Engineer: The site on KdsC, a 3-deoxy-D-manno-octulosonate 8-phosphate phosphatase from Endonucleobacter, mixes greasy and charged groups. How can a minibinder cover one kind without stranding the other away from water?

The target is: MTQNKINPEDIRLVIFDIDGVLTDGMLYYSEGGECMKSFNVKDGVGFDLLRNSGIEIAVITAKNSAALACRMKDLKVRHYFPGCRDKKVVFESLKEQLAITNEQVAYVGDDVLDLPVMKEVGLAVAPGDAHFLAQKYAHVITTAASGQGVAREVAELLVGARTDLEEAYDRLVVSVQ

The starting binder is: MPEVELEYAKFRGGRFWLLFRAGNRQRLVSLSVRRDGLSDEEAVERIRRALRREIEVVERARR

Folding the sequences together gives this model.
Amino acid sequence: MTQNKINPEDIRLVIFDIDGVLTDGMLYYSEGGECMKSFNVKDGVGFDLLRNSGIEIAVITAKNSAALACRMKDLKVRHYFPGCRDKKVVFESLKEQLAITNEQVAYVGDDVLDLPVMKEVGLAVAPGDAHFLAQKYAHVITTAASGQGVAREVAELLVGARTDLEEAYDRLVVSVQ
Amino acid sequence: MPEVELEYAKFRGGRFWLLFRAGNRQRLVSLSVRRDGLSDEEAVERIRRALRREIEVVERARR
Repeated sequence: MTQNKINPEDIRLVIFDIDGVLTDGMLYYSEGGECMKSFNVKDGVGFDLLRNSGIEIAVITAKNSAALACRMKDLKVRHYFPGCRDKKVVFESLKEQLAITNEQVAYVGDDVLDLPVMKEVGLAVAPGDAHFLAQKYAHVITTAASGQGVAREVAELLVGARTDLEEAYDRLVVSVQ
Repeated sequence: MPEVELEYAKFRGGRFWLLFRAGNRQRLVSLSVRRDGLSDEEAVERIRRALRREIEVVERARR
């Protein structure tokens, strides 16, 4: 096994955390608890690009809220695991379900709870403002900060490793018409 | 001190992909460089300039 090679063109699954990756990490509370989340529109295009290129998308998060569920439905995420504190268990289950190896998985995480998975995947990614330990184990640090288009940047990285990005976007535009 | 090694360089999707290793850490860099009408020497120099910042960051980090 060639454990010292990272091949972004081999990635078949991208796993995202929510807070500190798709969001800027801010929590909006009312008397009833967390009442909303703020998402960046750029990441919606990123998810579309990944899907149109045949890359599976999963979300694993410790949070569970109606706003989050609504966003995941809008993004058409089929592998969605809210309320999950043990991310490695879900990661292992996904690999078995999809019949893929560590080297075919990318994981985007921003903090120390992501490290058990980030240390094992074929491509670990951290946002530009992520915790220094997440950045240490990342193979890629995005120029985008958390909540500022991280998933869009990751999508372009992975799809661009396989084909010309302009061509991929041309195909995406045709497919949604 | 770990040395910085280039594990691979490849061209895919109109971009150059460079994997660096420094000890037990790896860092992947992707660069978009226009090559139309350039000699090999001009293309190499543009790639070298685009990479210089990332190489300096990796070298600085091992100190």

Analyst: Every structure and binding effect here is predicted by a model, not measured. The starting binder has no reliable placement.

Engineer: What does Q26R/R27K/L28K do to the binder's third strand?

Analyst: The modelled interaction gets weaker. Neither version docks convincingly, so contacts cannot say why.

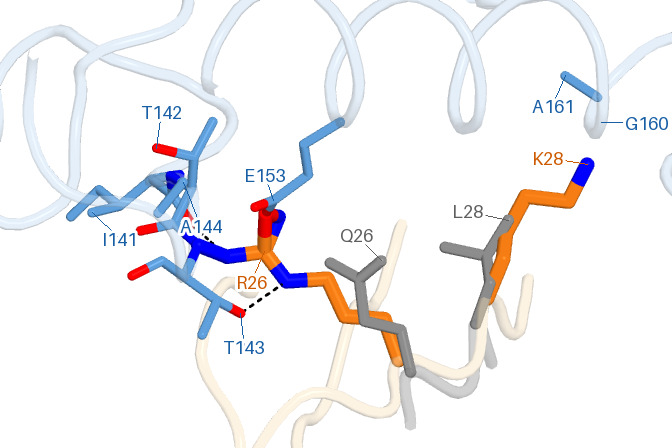
Q26R and L28K near target Ile141 and Ala161, with the old binder overlaid on the new pose, old side chains gray, new ones orange and target residues blue. Only one of the repeated predictions is pictured each time, with dashes for its possible hydrogen bonds; a bond that most other predictions lack is treated as absent in the text.

Engineer: And G13F, in a loop?

Analyst: It strengthens the modelled interaction and becomes the current lead. A defined pose appears, with Phe13 against target Ala161, Arg162, Thr163 and Asp164. The ring probably supplies packing surface that glycine lacks.

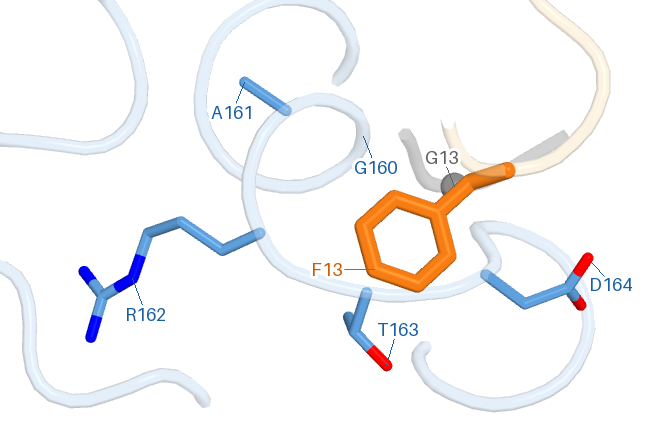
G13F beside target Ala161 to Asp164.

Engineer: What about R27K alone?

Analyst: The prediction is essentially unchanged, so the lead stays. Like arginine, lysine donates hydrogen bonds to the target backbone at Gln135 and Ala138 and lies against His139, though it misses Ile141.

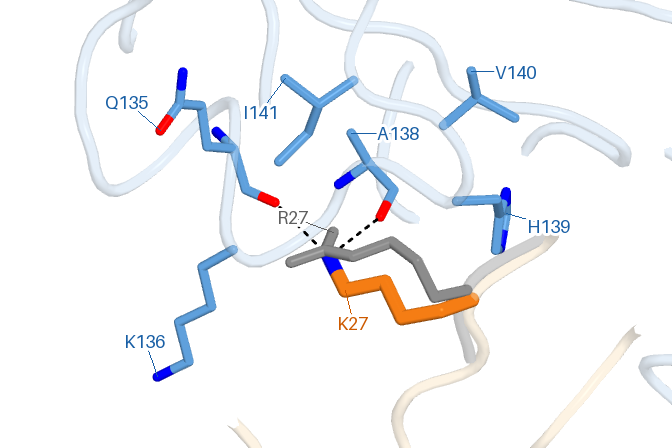
R27K near target Gln135, Ala138, His139 and Ile141.

Engineer: How does L19Y/R25Q/R34K fare?

Analyst: The modelled interaction grows stronger, and all three are kept. On the third strand, Arg25 rested against target Lys136; Gln25 hydrogen-bonds to the backbone of Lys136 and Tyr137, perhaps also easing charge repulsion. Tyr19, on the second strand, retains leucine's contact with target Ile6, while loop residue 34 makes no lasting contact. Other contacts shift too, so credit is unassigned.

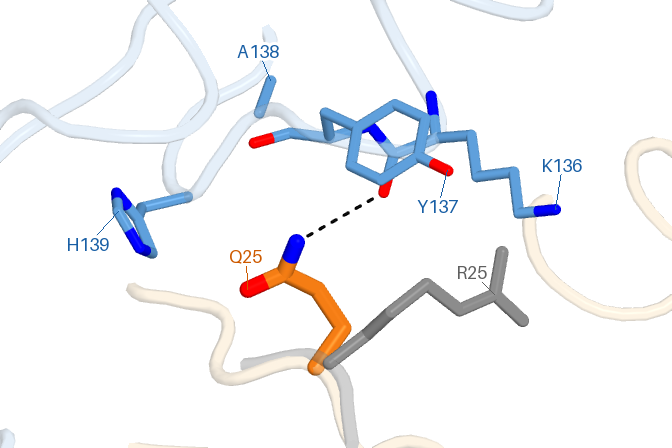
R25Q beside target Lys136 and Tyr137.

Engineer: And R27K with E54N, in the helix?

Analyst: This mutant's modelled interaction is much stronger, making it the current lead. Lys27 adds target Lys136 to its backbone partners, and Asn54 grazes target His139 and Ile141, where glutamate had no persistent contact. Binder Trp17 and Tyr19 settle on target Pro8, while Gln25 trades its hydrogen bonds for packing. R27K was neutral earlier, so E54N or the combination may be responsible.

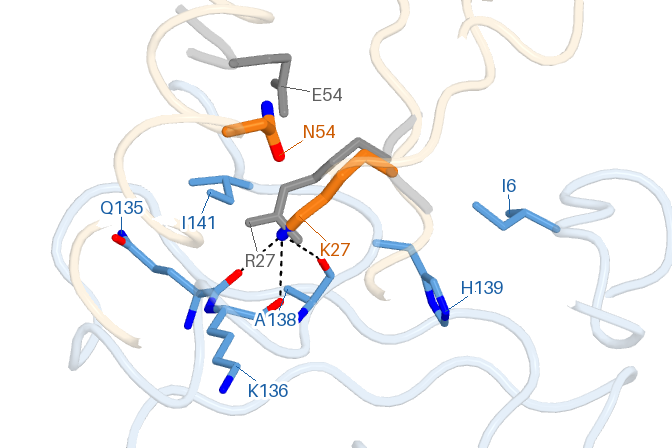
R27K and E54N near target Lys136, His139 and Ile141.

Engineer: What happens with Q26E/R62E?

Analyst: The modelled interaction strengthens, and both carry forward. Gln26 hydrogen-bonded to the backbone of target Asn4; Glu26 instead forms a salt bridge with Lys5, still touching Ile6. Charge pairing plausibly helps, although Glu62, off the interface in the helix, could contribute.

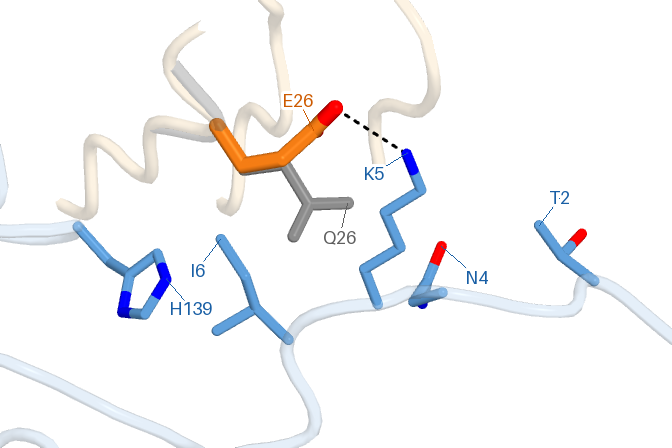
Q26E near target Asn4, Lys5 and Ile6.

Engineer: And E26K/L28F?

Analyst: It makes the modelled interaction far weaker. Lys26 loses the bridge and brings positive charge near target Lys5. Phe28 keeps leucine's packing on target Ile6, Pro8 and Val140 and its backbone hydrogen bond with His139, and also reaches Leu123 and Leu157. Repulsion or crowding could be at fault.

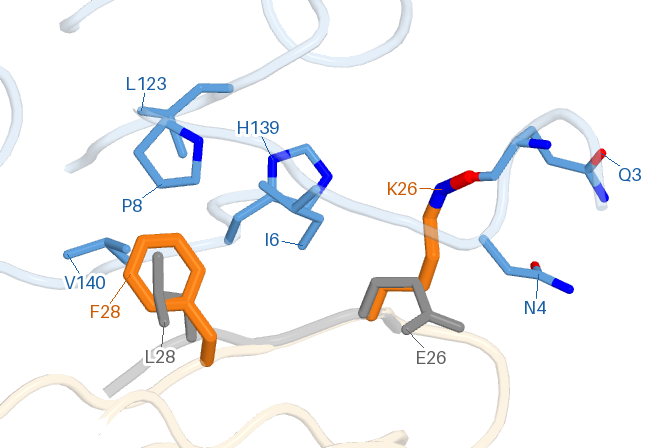
E26K and L28F near target Ile6, Pro8, Leu123 and Val140.

Engineer: What of L28R/A61K?

Analyst: The modelled interaction weakens sharply, leaving no trustworthy pose. Leu28 occupied a nonpolar patch, and Ala61, in the helix, fitted against target Phe132 and Lys136. Long cations probably suit these places poorly, though their effects cannot be separated.

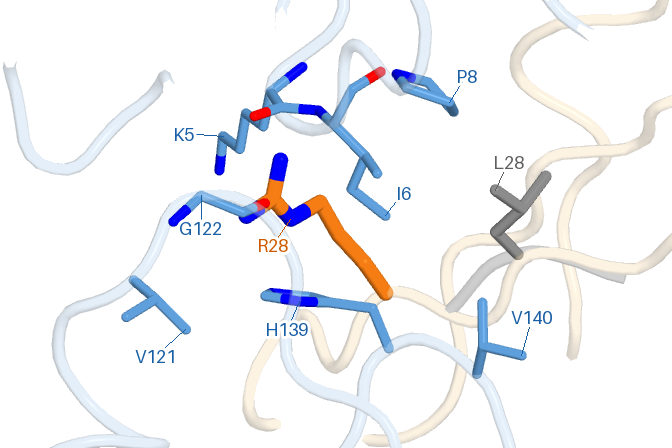
L28R overlaid on the earlier pose, near target Ile6, Pro8 and Val140.

Engineer: How about K10A/Q25M/E26D/L28G?

Analyst: Much weaker in the model, with no dependable docking. Glycine removes Leu28's packing and may loosen the strand, while aspartate shortens the reach toward target Lys5. Methionine replaces the amide beside target Lys136 and Tyr137; Lys10 only brushed target Glu9. Any of these could contribute.

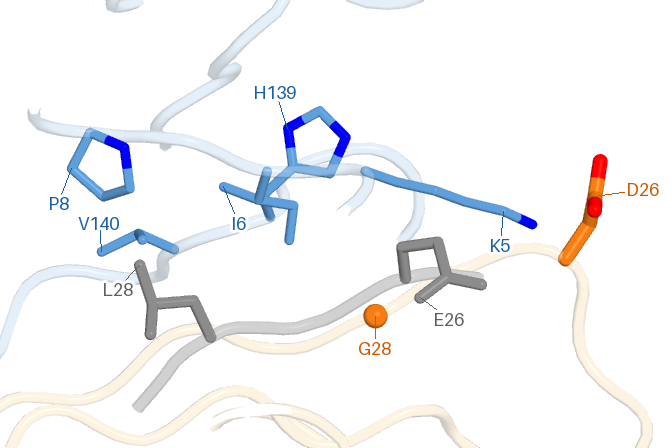
L28G and E26D overlaid on the earlier pose, near target Lys5, Ile6 and Val140.

Engineer: And P2V/V29I/S32D/I47L?

Analyst: The modelled interaction gets stronger, and this becomes the current lead. None of the original residues steadily touched the target. Now Asp32, on the third strand, skims target Leu165, and Tyr19 leaves Pro8. The contacts do not explain the gain.

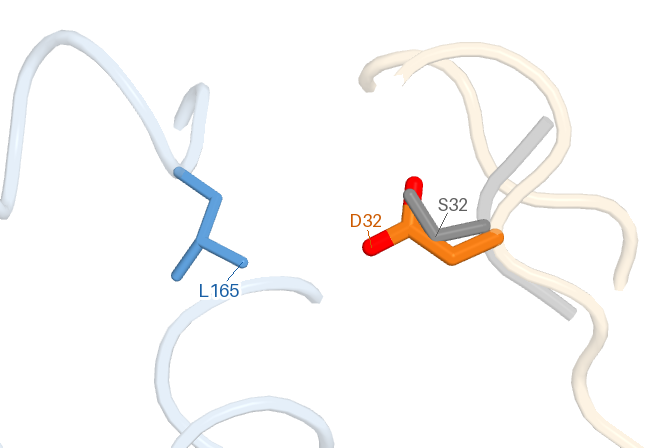
S32D beside target Leu165.

Engineer: What does R12K/R15M/R53Y give?

Analyst: A weaker modelled interaction, despite a new salt bridge from Lys12 to target Glu9. Met15, on the second strand, lies against target Gly160 as arginine did. In the helix, Tyr53 keeps target Ile141 but loses arginine's packing and backbone hydrogen bond at Gly128.

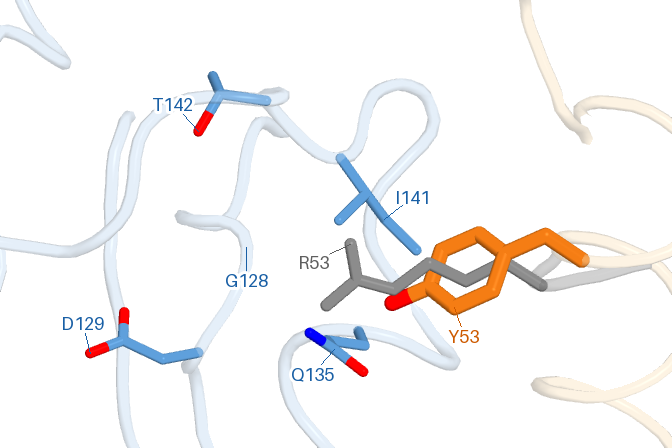
R53Y near target Gly128 and Ile141.

Engineer: And R12K by itself, on the first strand?

Analyst: The modelled interaction holds level, and the lead is unchanged. Neither side chain maintains a target contact, so the Glu9 bridge does not recur.

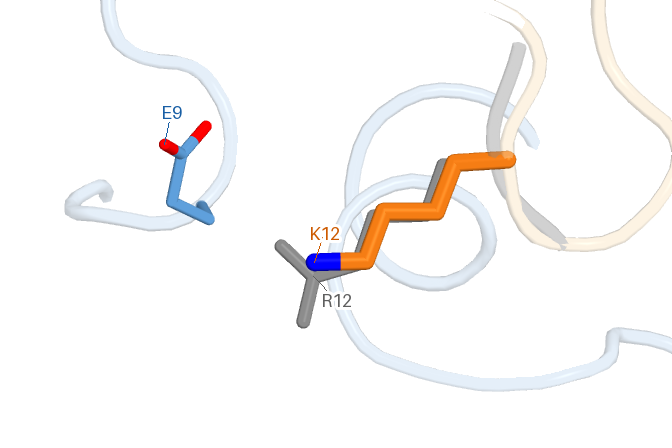
R12K near target Glu9.

Engineer: Then R15M/R53Y alone?

Analyst: The modelled interaction weakens, so this pair suffices for a loss. Tyr53 hydrogen-bonds to target Gln135, but Gly128 is again abandoned, and binder Arg60 again leaves target Phe132. Arginine may anchor the helix better, though R15M remains a suspect.

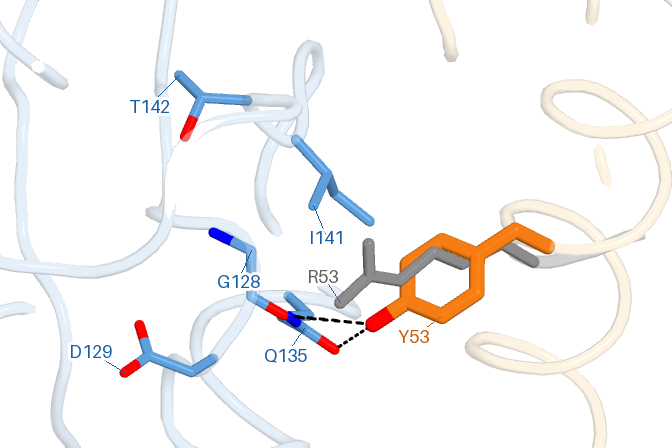
R53Y near target Gly128, Gln135 and Ile141.

Engineer: What about Y19F/K27E/R60A/A61Q?

Analyst: The modelled interaction becomes far weaker, and the pose uncertain. Glutamate cannot donate Lys27's hydrogen bonds and would probably repel the backbone carbonyls. The helix mutations also alter both residues lying on target Phe132, and residue 19 loses its hydroxyl, so no single cause stands out.

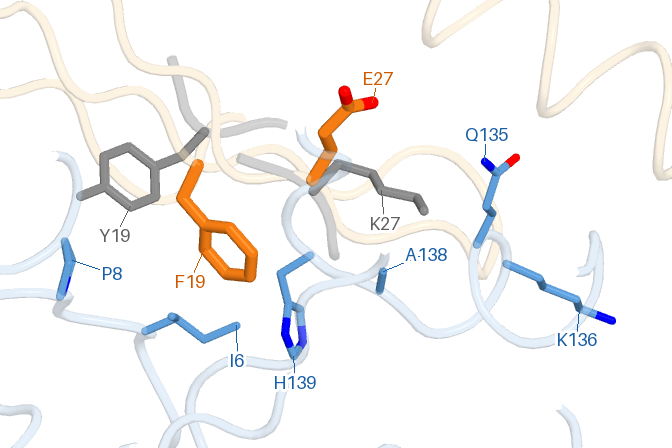
K27E and Y19F near target Ile6, Gln135, Lys136 and Ala138.

Engineer: And F13R/K27R?

Analyst: This mutant weakens the modelled interaction. Arg27 preserves lysine's hydrogen bonds. Arg13 hydrogen-bonds to the backbone of target Ala161 but no longer packs against it, and binder Leu28 slips off target Pro8. The ring may fit better, though K27R could share the blame.

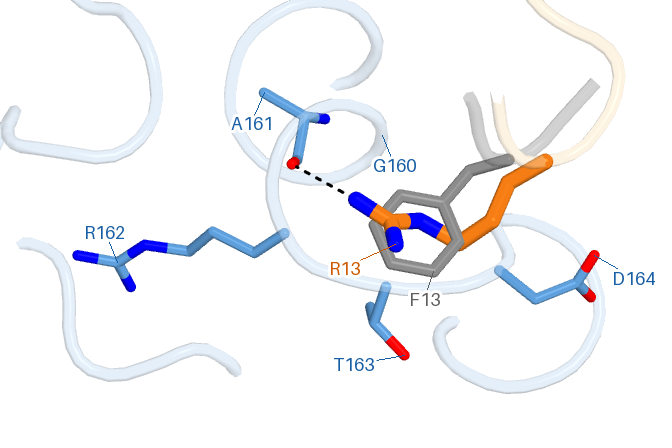
F13R beside target Ala161 to Asp164.

Engineer: How does K27R/K34S/R35E compare?

Analyst: Its modelled interaction is weaker. Arg27 again keeps the backbone bonds. In the current lead, loop residues Lys34 and Arg35 form salt bridges with target Asp164 and Glu156, respectively. Serine and glutamate forfeit both, a likely cost beside these acids.

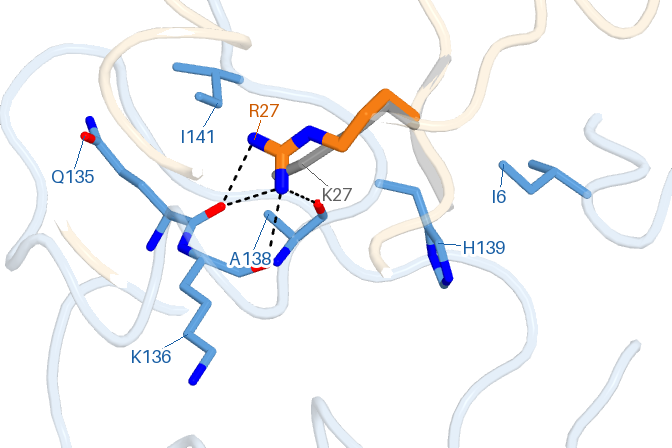
K27R near target Gln135, Lys136 and Ala138.

Engineer: And S30V, on the third strand?

Analyst: The modelled interaction stays about the same, so serine remains. Valine packs against target Leu157, which serine only grazed, but Leu28 loses target Pro8, perhaps offsetting that.

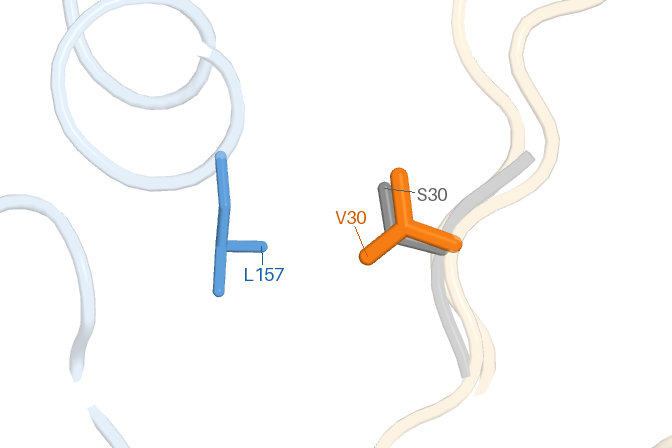
S30V beside target Leu157.

Engineer: Which design comes out best?

Analyst: The lead that took on P2V/V29I/S32D/I47L, with a confidently predicted interface and a far stronger modelled interaction than the start.

Its sequence is: MVEVELEYAKFRFGRFWLYFRAGNQEKLISLDVKRDGLSDEEAVERLRRALRRNIEVVERAER

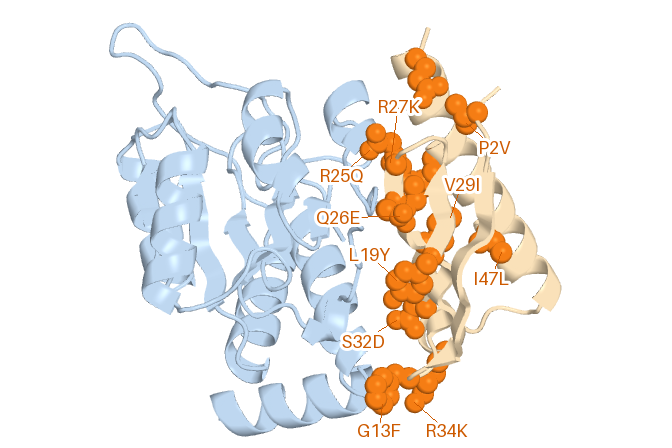
The final complex, target pale blue and binder pale orange, with side chains that differ from the start as orange spheres.

Engineer: So what does this target want?

Analyst: The predictions favor an aromatic ring at binder position 13 against target Ala161 to Asp164, the clearest individual gain. They also favor Leu28 on the target's Ile6, Pro8 and Val140 patch, with Trp17 and Tyr19 packing alongside. Position 27 suits a cationic donor to the backbone at Gln135, Lys136 and Ala138, with lysine retained. Glu26 is preferred near target Lys5, although its bridge does not persist in the final model.

Elsewhere, they favor Gln25 beside target Lys136 and Tyr137, positive charges at 34 and 35 facing Asp164 and Glu156, Arg53 reaching Gly128, and Arg60 with a small Ala61 on Phe132. Mutants with charge, glycine or a ring at 28, or charge reversals at 26, 27 or 35, all fare worse in the model. Those changes come in groups, so avoiding each is a precaution.